The target is a bacterial protein that contains a nucleotidyltransferase domain, and the sequence here may be just one domain of it. The binder is an antibody Fv with a heavy chain (HC) and a light chain (LC).

Target sequence: MTREEAIAEAVKLLSQAATPKSIILFGSHARGEAGEESDVDLLVVETSVSDAIAEMVRLRRLLSALRVPVDILVVSEDSFRYWSDTPGNVLYEAAIEGKVLYEAP

Starting design: VH: EVQLVESGGGLIQPGGSLRLSCVVSGFTVSNYAMSWIRQAPGKGLEWVSVIKLLDIINYADSVKGRFTISRDSSQNTLYLQMNSLRAEDTAVYYCARLQRRFDAWGQGTLVTVSS VL: DIQMTQSPSPLSASVGDRVTITCQASQDIKKKLNWYQQKPGKAPKLLIHDASKLHAGVPSRFSGSGSGTDFTFTISSLQPEDIATYYCQQKYPPSRTFGGGTKVEIK

In silico complex, binder last:
Amino acid sequence: MTREEAIAEAVKLLSQAATPKSIILFGSHARGEAGEESDVDLLVVETSVSDAIAEMVRLRRLLSALRVPVDILVVSEDSFRYWSDTPGNVLYEAAIEGKVLYEAP
Amino acid sequence: EVQLVESGGGLIQPGGSLRLSCVVSGFTVSNYAMSWIRQAPGKGLEWVSVIKLLDIINYADSVKGRFTISRDSSQNTLYLQMNSLRAEDTAVYYCARLQRRFDAWGQGTLVTVSS
Amino acid sequence: DIQMTQSPSPLSASVGDRVTITCQASQDIKKKLNWYQQKPGKAPKLLIHDASKLHAGVPSRFSGSGSGTDFTFTISSLQPEDIATYYCQQKYPPSRTFGGGTKVEIK
């Protein structure tokens, strides 16, 4: 399974198991700086999130069958919008350097 | 192959309105942050606006309230609506894809604002 | 908006000279600074990102350094094809302002 195939499978699993508004690739892979051993970083943006930590744990377990390490961060749309203009955090970097892999219809 | 093609420039009188288009190919316009940058004749580059992921938008102070950036994924096109144009808005307008830096640019479209 | 002050402007040098251009930010921008080259009638071309990282395909005679408020761009040995205007560009707060540019000419 190639890294691109693992990313596509991860996006498929996340879109089926959650109701993401968007799934965004960020981190070293989005910057084109990833090594072969780098984790794939995905940001799952949901319209609302009651418990982001619990949601991240649930979705990470779903992805555990993948042969490529995929790390996820779950945020609400409001939290993403609030932090996207504040330098020094991952949401700021994702909003500018990220790549959308999935967007809900 | 990544391509960006600007259009919609022309001569307009002060106070007028103009809409610029940037048709992109080789990528989906909504999957990346996109920006407009302008360059007055004989002058340096000036950032105008950015539309970030999830349509989070910022403007330079010089255009805030007069210009509107937008995009249409179905047409793979970035737009700049320019209202209340002034002589100092005269410039070549470039669209650019932003991936931490402006790594792809169009060739530009000239906007001339004069009476 | 963060002001970017670029010097010298203009700059004349001979082929083979070491050329140094500086850029000063009005506030700490860490290493969030890019350098672009623009030739007449052409769109700008990215040379250096994040203060010191060379963009793919850019000759090794180009380099950058600095952090915080003071940044330096260097051409180690000026070539005839390096005649262009060079811009720094900050990417720290929501705006992405450019320096005023440095036109490099051959003596």

The site spans helical stretches around Arg31, Phe80 and Ile96, strand residues including Ile24, Val45 and Val100, and loop residues such as Glu33 and Asp85. Binder residues always carry HC or LC, and unlabelled residues are the target's. Numbering runs sequentially along each chain, without an antibody scheme.

Every structure and outcome here is computed rather than measured. Each step mutates the running best, initially the starting design, which the modelling cannot place reliably on the target.

Suppose HC F102R is present. Does the antibody become a poorer binder?

Prediction: No, a far better one. A credible pose emerges, with HC Arg102, in CDR-H3, hydrogen bonding to the backbone of Ala30. Arginine offers hydrogen-bond donors that phenylalanine lacks, though without a reliable earlier pose the cause is uncertain. This becomes the running best.

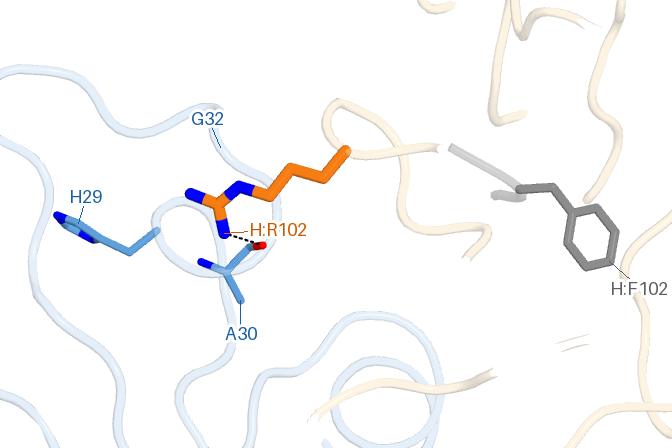
HC F102R near His29, Ala30 and Gly32, with the old binder overlaid on the new pose, the old side chain gray, the new one orange and target residues blue. Dashes in these pictures mark polar contacts in a single prediction; the text goes by what most predictions agree on, which may be fewer bonds.

Does HC L98P lose or gain affinity relative to the running best?

Prediction: It gains, and the mutation stays. HC Leu98 has no consistent contact, and proline only grazes Ile96 and Glu97. Elsewhere, HC Leu54 reaches Val45, LC Arg96 meets Ile96, and HC Arg100 gains a backbone hydrogen bond to Glu97 while losing its Glu33 salt bridge. Proline may hold CDR-H3 in a useful shape.

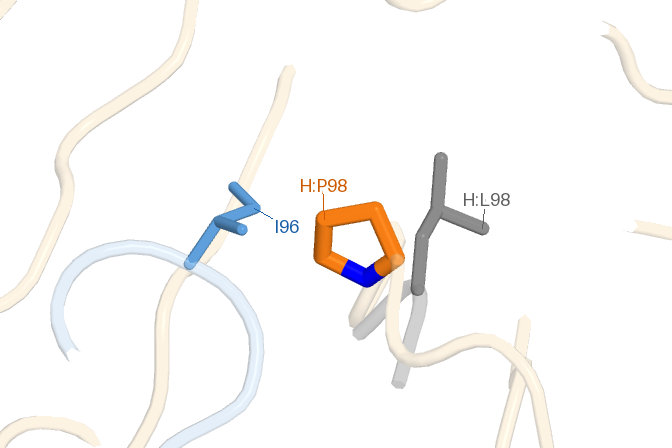
HC L98P beside Ile96.

Quick question: does HC I56L improve binding?

Prediction: No, it stays about the same. Either side chain at this CDR-H2 position rests against Phe80 and Arg81, which seem to accept both isomers. The running best keeps isoleucine.

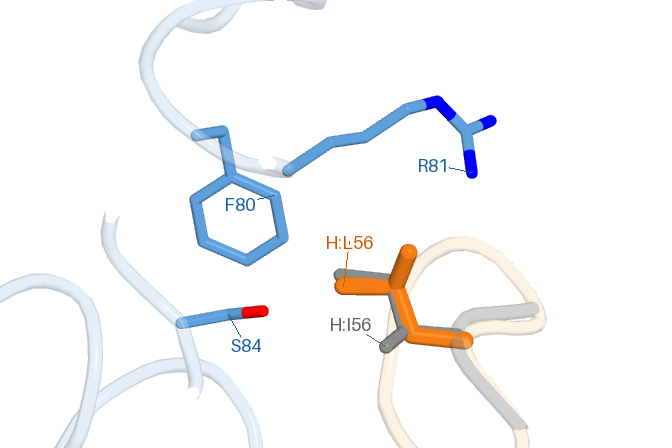
HC I56L with Phe80, Arg81 and Ser84.

Is HC R100K likely to reinforce the interaction?

Prediction: No, it likely changes little. Lysine keeps the Glu93 salt bridge and the backbone hydrogen bond to Glu97, but loses the Glu97 salt bridge. Both side chains sit near the like-charged Arg31. A long, positive side chain may be enough here. Arginine stays.

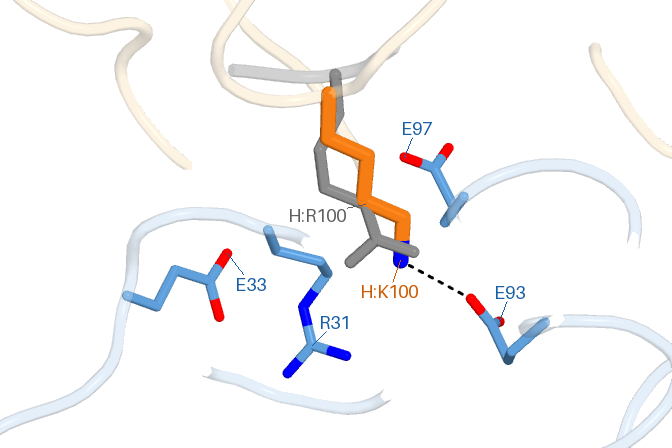
HC R100K among Arg31, Glu33, Glu93 and Glu97.

Does HC L54V compromise recognition of the target?

Prediction: Yes, recognition suffers. In CDR-H2, HC Leu54 touches both Val45 and Phe80. The shorter valine keeps Phe80 and a backbone hydrogen bond to Arg81 but misses Val45, and HC Ile56 slips off Phe80. Leucine probably fits this hydrophobic patch more snugly, and it stays.

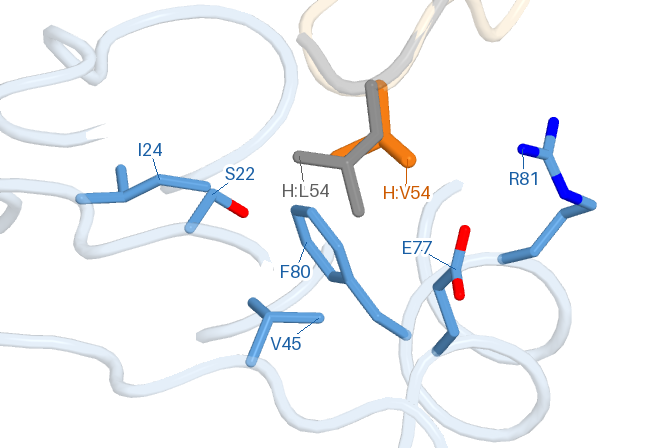
HC L54V near Val45, Phe80 and Arg81.

Suppose we make HC L53Q. Is the result a poorer binder?

Prediction: Yes, a far poorer one. HC Leu53 nestles among Ile24, Ala95, Gly98, Lys99 and Val100. Glutamine keeps the backbone hydrogen bond with Ala95, adds a bond to the Gly98 backbone and touches Phe80, but loses the packing against Gly98, Lys99 and Val100. A polar amide seems a poor substitute in this largely nonpolar pocket, so leucine remains.

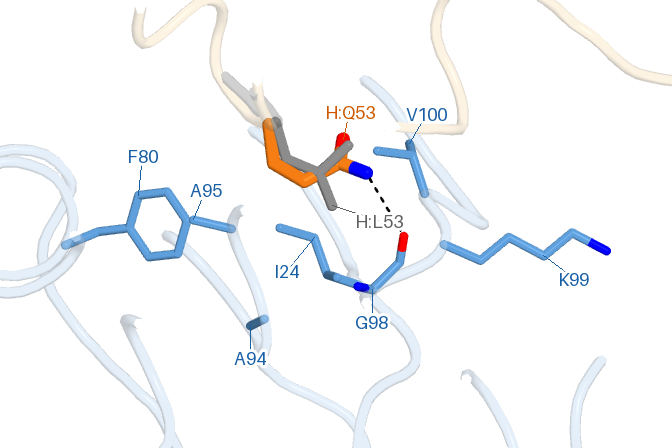
HC L53Q among Ile24, Phe80, Ala95, Gly98 and Val100.

Would affinity fall or rise with HC N58Y?

Prediction: It falls sharply. Asparagine at this CDR-H2 position hydrogen bonds to Asp85, and tyrosine does the same while also leaning against it. With further contacts appearing elsewhere, the contacts do not explain the loss. The mutation is dropped.

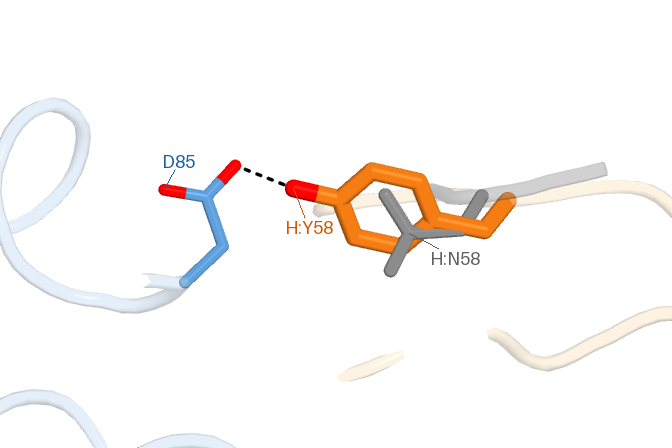
HC N58Y beside Asp85.

Does HC K52L + L54W make the antibody bind better?

Prediction: No, it binds much worse. Leucine at HC 52 keeps Ala95 and Ile96 and adds Tyr92, but cannot replace lysine's salt bridge to Asp85. HC Asn58 loses Asp85 too. Tryptophan spreads onto Lys21, Ser22 and Glu77, yet the backbone hydrogen bond to Arg81 disappears. Lost charge pairing, excess bulk or both could be responsible. Neither mutation is kept.

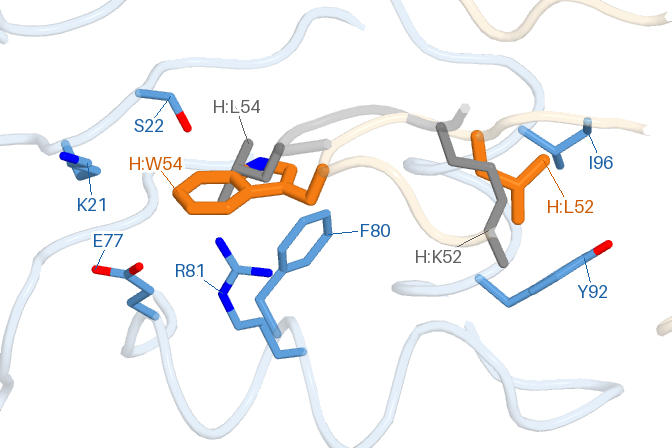
HC K52L + L54W with Lys21, Ser22, Glu77, Phe80, Arg81, Tyr92 and Ile96.

Is the interaction likely to be strengthened by HC P98H?

Prediction: No, it is likely weakened. Histidine, like proline, only brushes Ile96, but HC Arg100 loses its Glu93 salt bridge and its backbone hydrogen bond to Glu97. This supports the idea that proline positions its neighbours, and it stays.

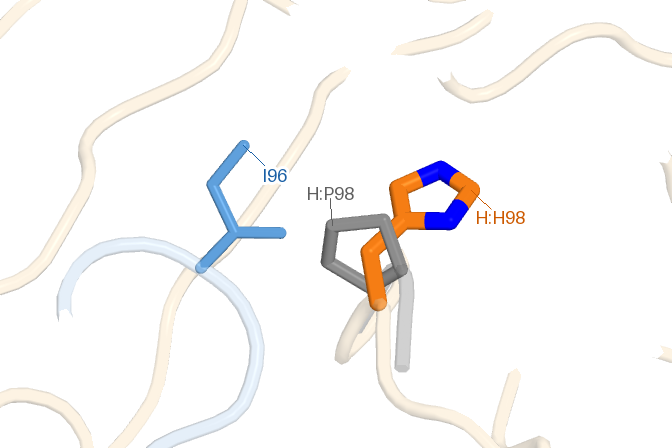
HC P98H beside Ile96.

Does HC L54Y impair recognition?

Prediction: Yes, it does. Tyrosine keeps leucine's contacts, reaches Glu77 and hydrogen bonds to Ser22. However, HC Ile56 loses both Phe80 and Arg81, and LC Pro93 loses Asp85. The ring seems to win its contacts at other residues' expense, so leucine stays.

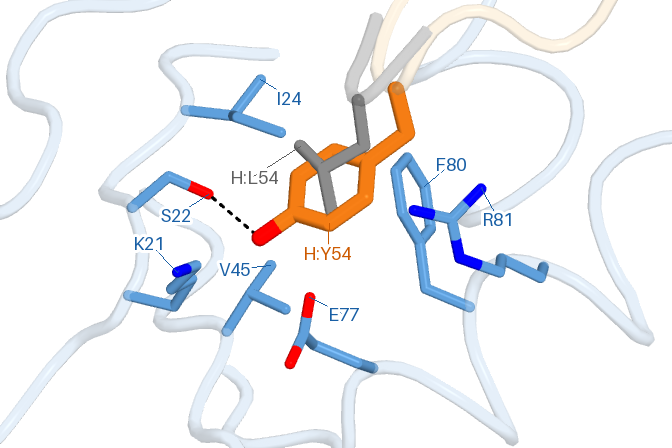
HC L54Y near Ser22, Val45, Glu77, Phe80 and Arg81.

Suppose HC S30R + LC Y92W are present. Does binding get poorer?

Prediction: No, it is about as good as before. HC Ser30, in CDR-H1, hardly reaches Val100 and Glu103, whereas arginine forms a salt bridge with Glu103. In CDR-L3, tryptophan sits on Pro87 as tyrosine does. An exposed salt bridge may be worth little, though the two effects could also cancel. Neither mutation is adopted.

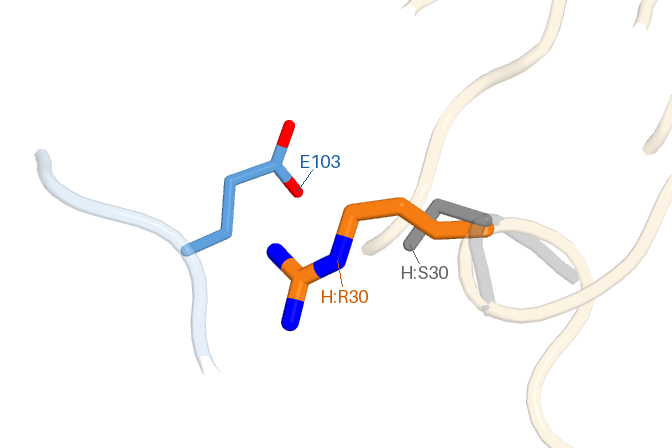
HC S30R beside Glu103.

Does the HC L53F variant lose or gain affinity?

Prediction: It loses a great deal. The design no longer has a reliable pose, so there are no new contacts to compare. Phenylalanine is hydrophobic, but its ring may be too bulky for the pocket between Ile24, Ala95 and Val100. Together with glutamine, this suggests that both shape and polarity matter. Leucine stays.

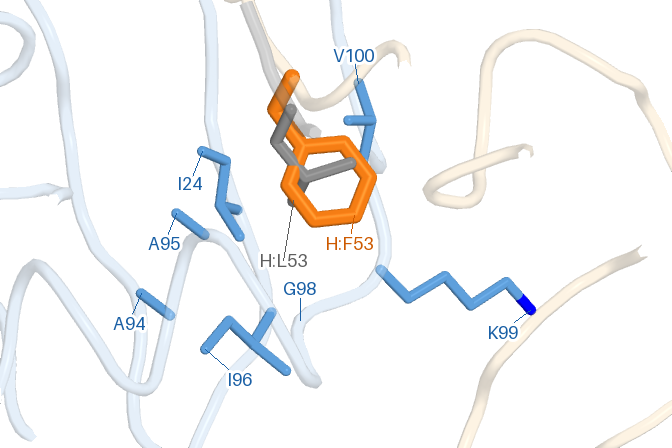
HC L53F with Ile24, Ala95, Gly98, Lys99 and Val100.

Quick question: does HC R101Y + LC Y92F improve binding?

Prediction: No, it barely moves. Tyrosine at HC 101, in CDR-H3, gives up arginine's salt bridge with Glu33 and lies against Arg31 and Gly32 instead. Phenylalanine at LC 92 keeps the Pro87 contact. Neither that salt bridge nor the LC hydroxyl looks essential. The running best is unchanged.

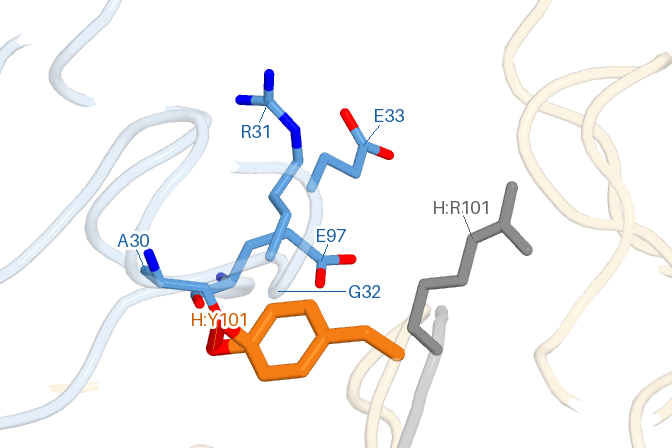
HC R101Y near Arg31, Gly32 and Glu33.

Is HC Y32G + L54I likely to reinforce the interaction?

Prediction: No, it likely undermines it badly. Glycine removes the CDR-H1 ring that lies against Lys99 and only skims Gly98, while HC Asn31 loses its packing with Val100. Isoleucine at HC 54 misses Val45, and HC Ile56 loses Phe80, just as with valine. Either mutation could contribute, and both are discarded.

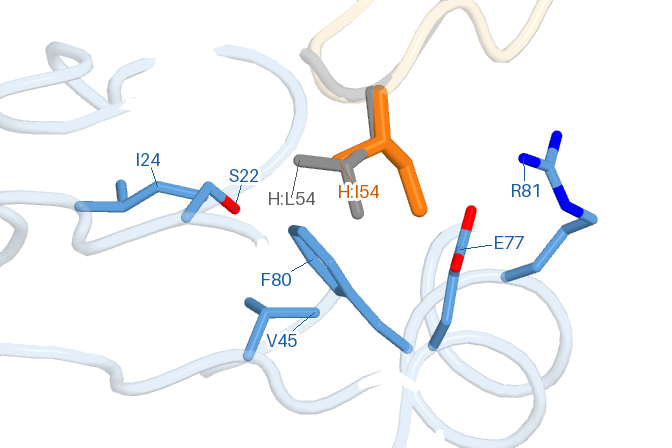
HC L54I near Val45, Phe80 and Arg81.

Does HC R102I compromise recognition?

Prediction: Yes, it is compromised. Isoleucine cannot make arginine's hydrogen bond to the Ala30 backbone and finds no lasting contact. HC Gln99 picks up Ala30, but HC Leu54 loses Val45 and HC Arg100 loses its backbone bond to Glu97. As with the original phenylalanine, a nonpolar side chain seems ill-suited here. Arginine stays.

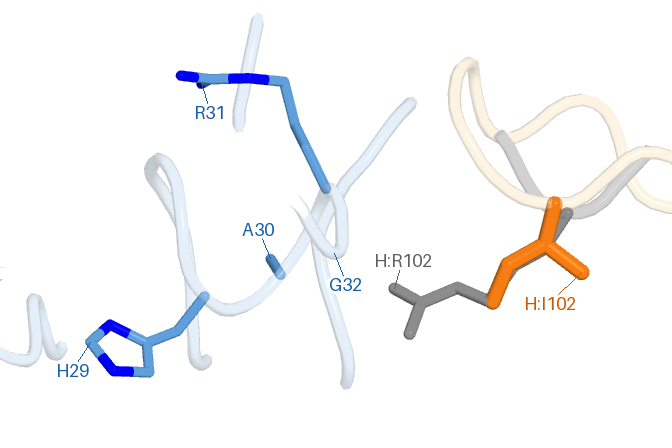
HC R102I near His29, Ala30, Arg31 and Gly32.

Suppose we introduce HC N31S + Q99H. Is this a poorer binder?

Prediction: No, a better one. Serine at HC 31 keeps the backbone-to-backbone hydrogen bond with Val100 and trades packing for a side-chain bond to that same backbone. HC Gln99 bonds to the backbones of Glu97 and Gly98, whereas histidine bonds to those of Ala30 and Glu97 and rests against Arg31. Bridging two target segments may help, but the credit cannot be divided. Both mutations enter the running best.

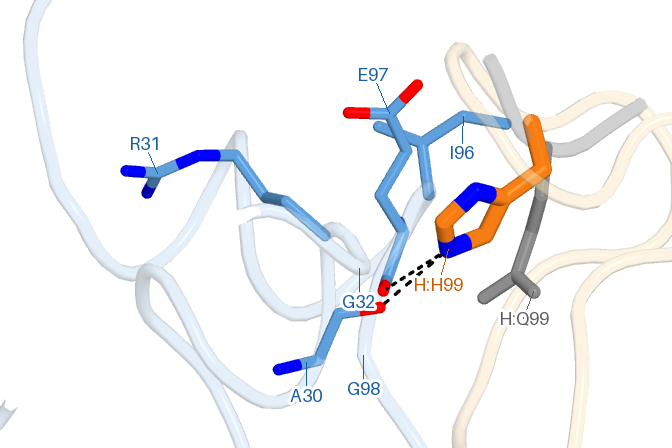
HC Q99H among Ala30, Arg31, Glu97 and Gly98.

Does LC P93D lose or gain affinity?

Prediction: Neither. LC Pro93, in CDR-L3, sits against Asp85, Pro87 and Tyr92, while aspartate only grazes the last two. HC Arg102 loses its bond to Ala30, but LC Lys91 gains a salt bridge with Glu97 and HC Lys52 a hydrogen bond to the Ser84 backbone. These changes may offset one another. Proline stays.

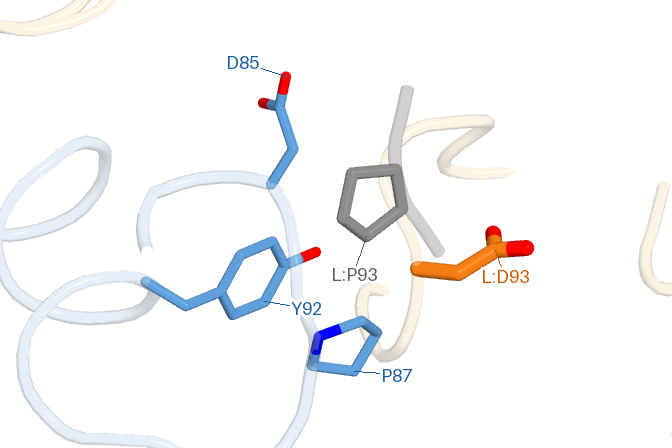
LC P93D near Asp85, Pro87 and Tyr92.

Does HC S30N + P98T make the antibody bind better?

Prediction: No, it binds far worse. Asparagine at HC 30 turns a faint contact with Glu103 into a hydrogen bond, and threonine, like proline, scarcely touches Ile96. The contacts do not account for the drop. Losing proline's rigidity is plausible given the histidine result, but this pair does not isolate it. Neither mutation is kept.

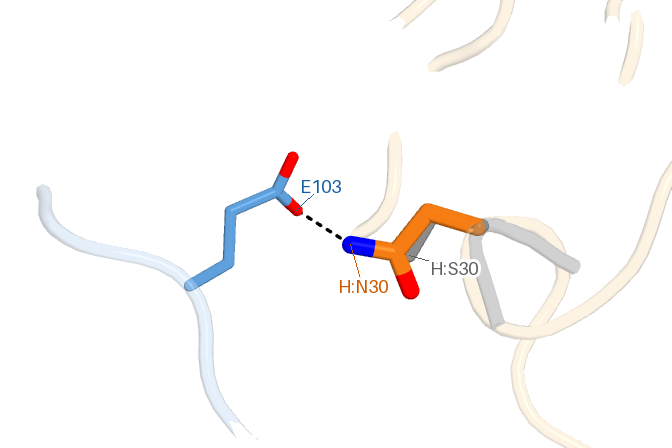
HC S30N beside Glu103.

The best design overall carries HC N31S + L98P + Q99H + F102R. It has a confidently modelled interface and is predicted to bind far better than the start.

Final design: VH: EVQLVESGGGLIQPGGSLRLSCVVSGFTVSSYAMSWIRQAPGKGLEWVSVIKLLDIINYADSVKGRFTISRDSSQNTLYLQMNSLRAEDTAVYYCARPHRRRDAWGQGTLVTVSS VL: DIQMTQSPSPLSASVGDRVTITCQASQDIKKKLNWYQQKPGKAPKLLIHDASKLHAGVPSRFSGSGSGTDFTFTISSLQPEDIATYYCQQKYPPSRTFGGGTKVEIK

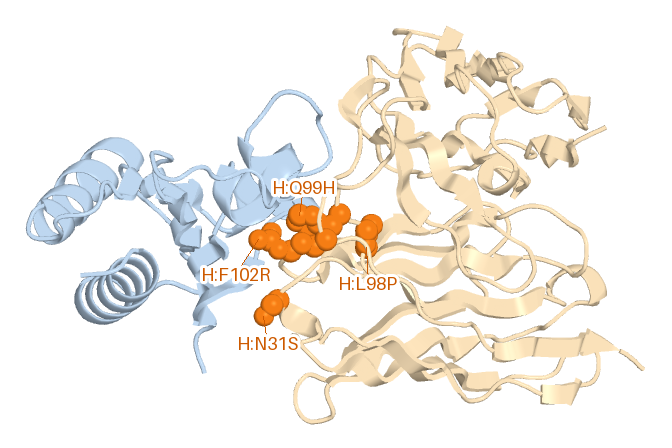
The final complex, with the target pale blue, the binder pale orange and side chains that differ from the start as orange spheres.

So what does this target want? The predictions favor a closely fitted hydrophobic CDR-H2: leucine at HC 53 among Ile24, Ala95 and Val100, leucine at HC 54 against Val45 and Phe80, and isoleucine or leucine at HC 56 on Phe80 and Arg81. They also support keeping HC Lys52 opposite Asp85 and HC Tyr32 against Lys99, though each is changed only in a pair.

In CDR-H3, they favor proline at HC 98, arginine or lysine at HC 100 facing Glu93 and Glu97, and arginine at HC 102 near the Ala30 backbone. HC Ser31 and HC His99, both bonding to target backbone, are favored together. HC 101 and LC 93 look more tolerant, as does the choice of aromatic ring at LC 92.

The predictions argue against glutamine or phenylalanine at HC 53, aromatic or beta-branched residues at HC 54, tyrosine at HC 58, replacing HC Pro98, and nonpolar residues at HC 102. Extra contacts alone are a poor guide, since several mutations add them while predicted binding stalls or falls.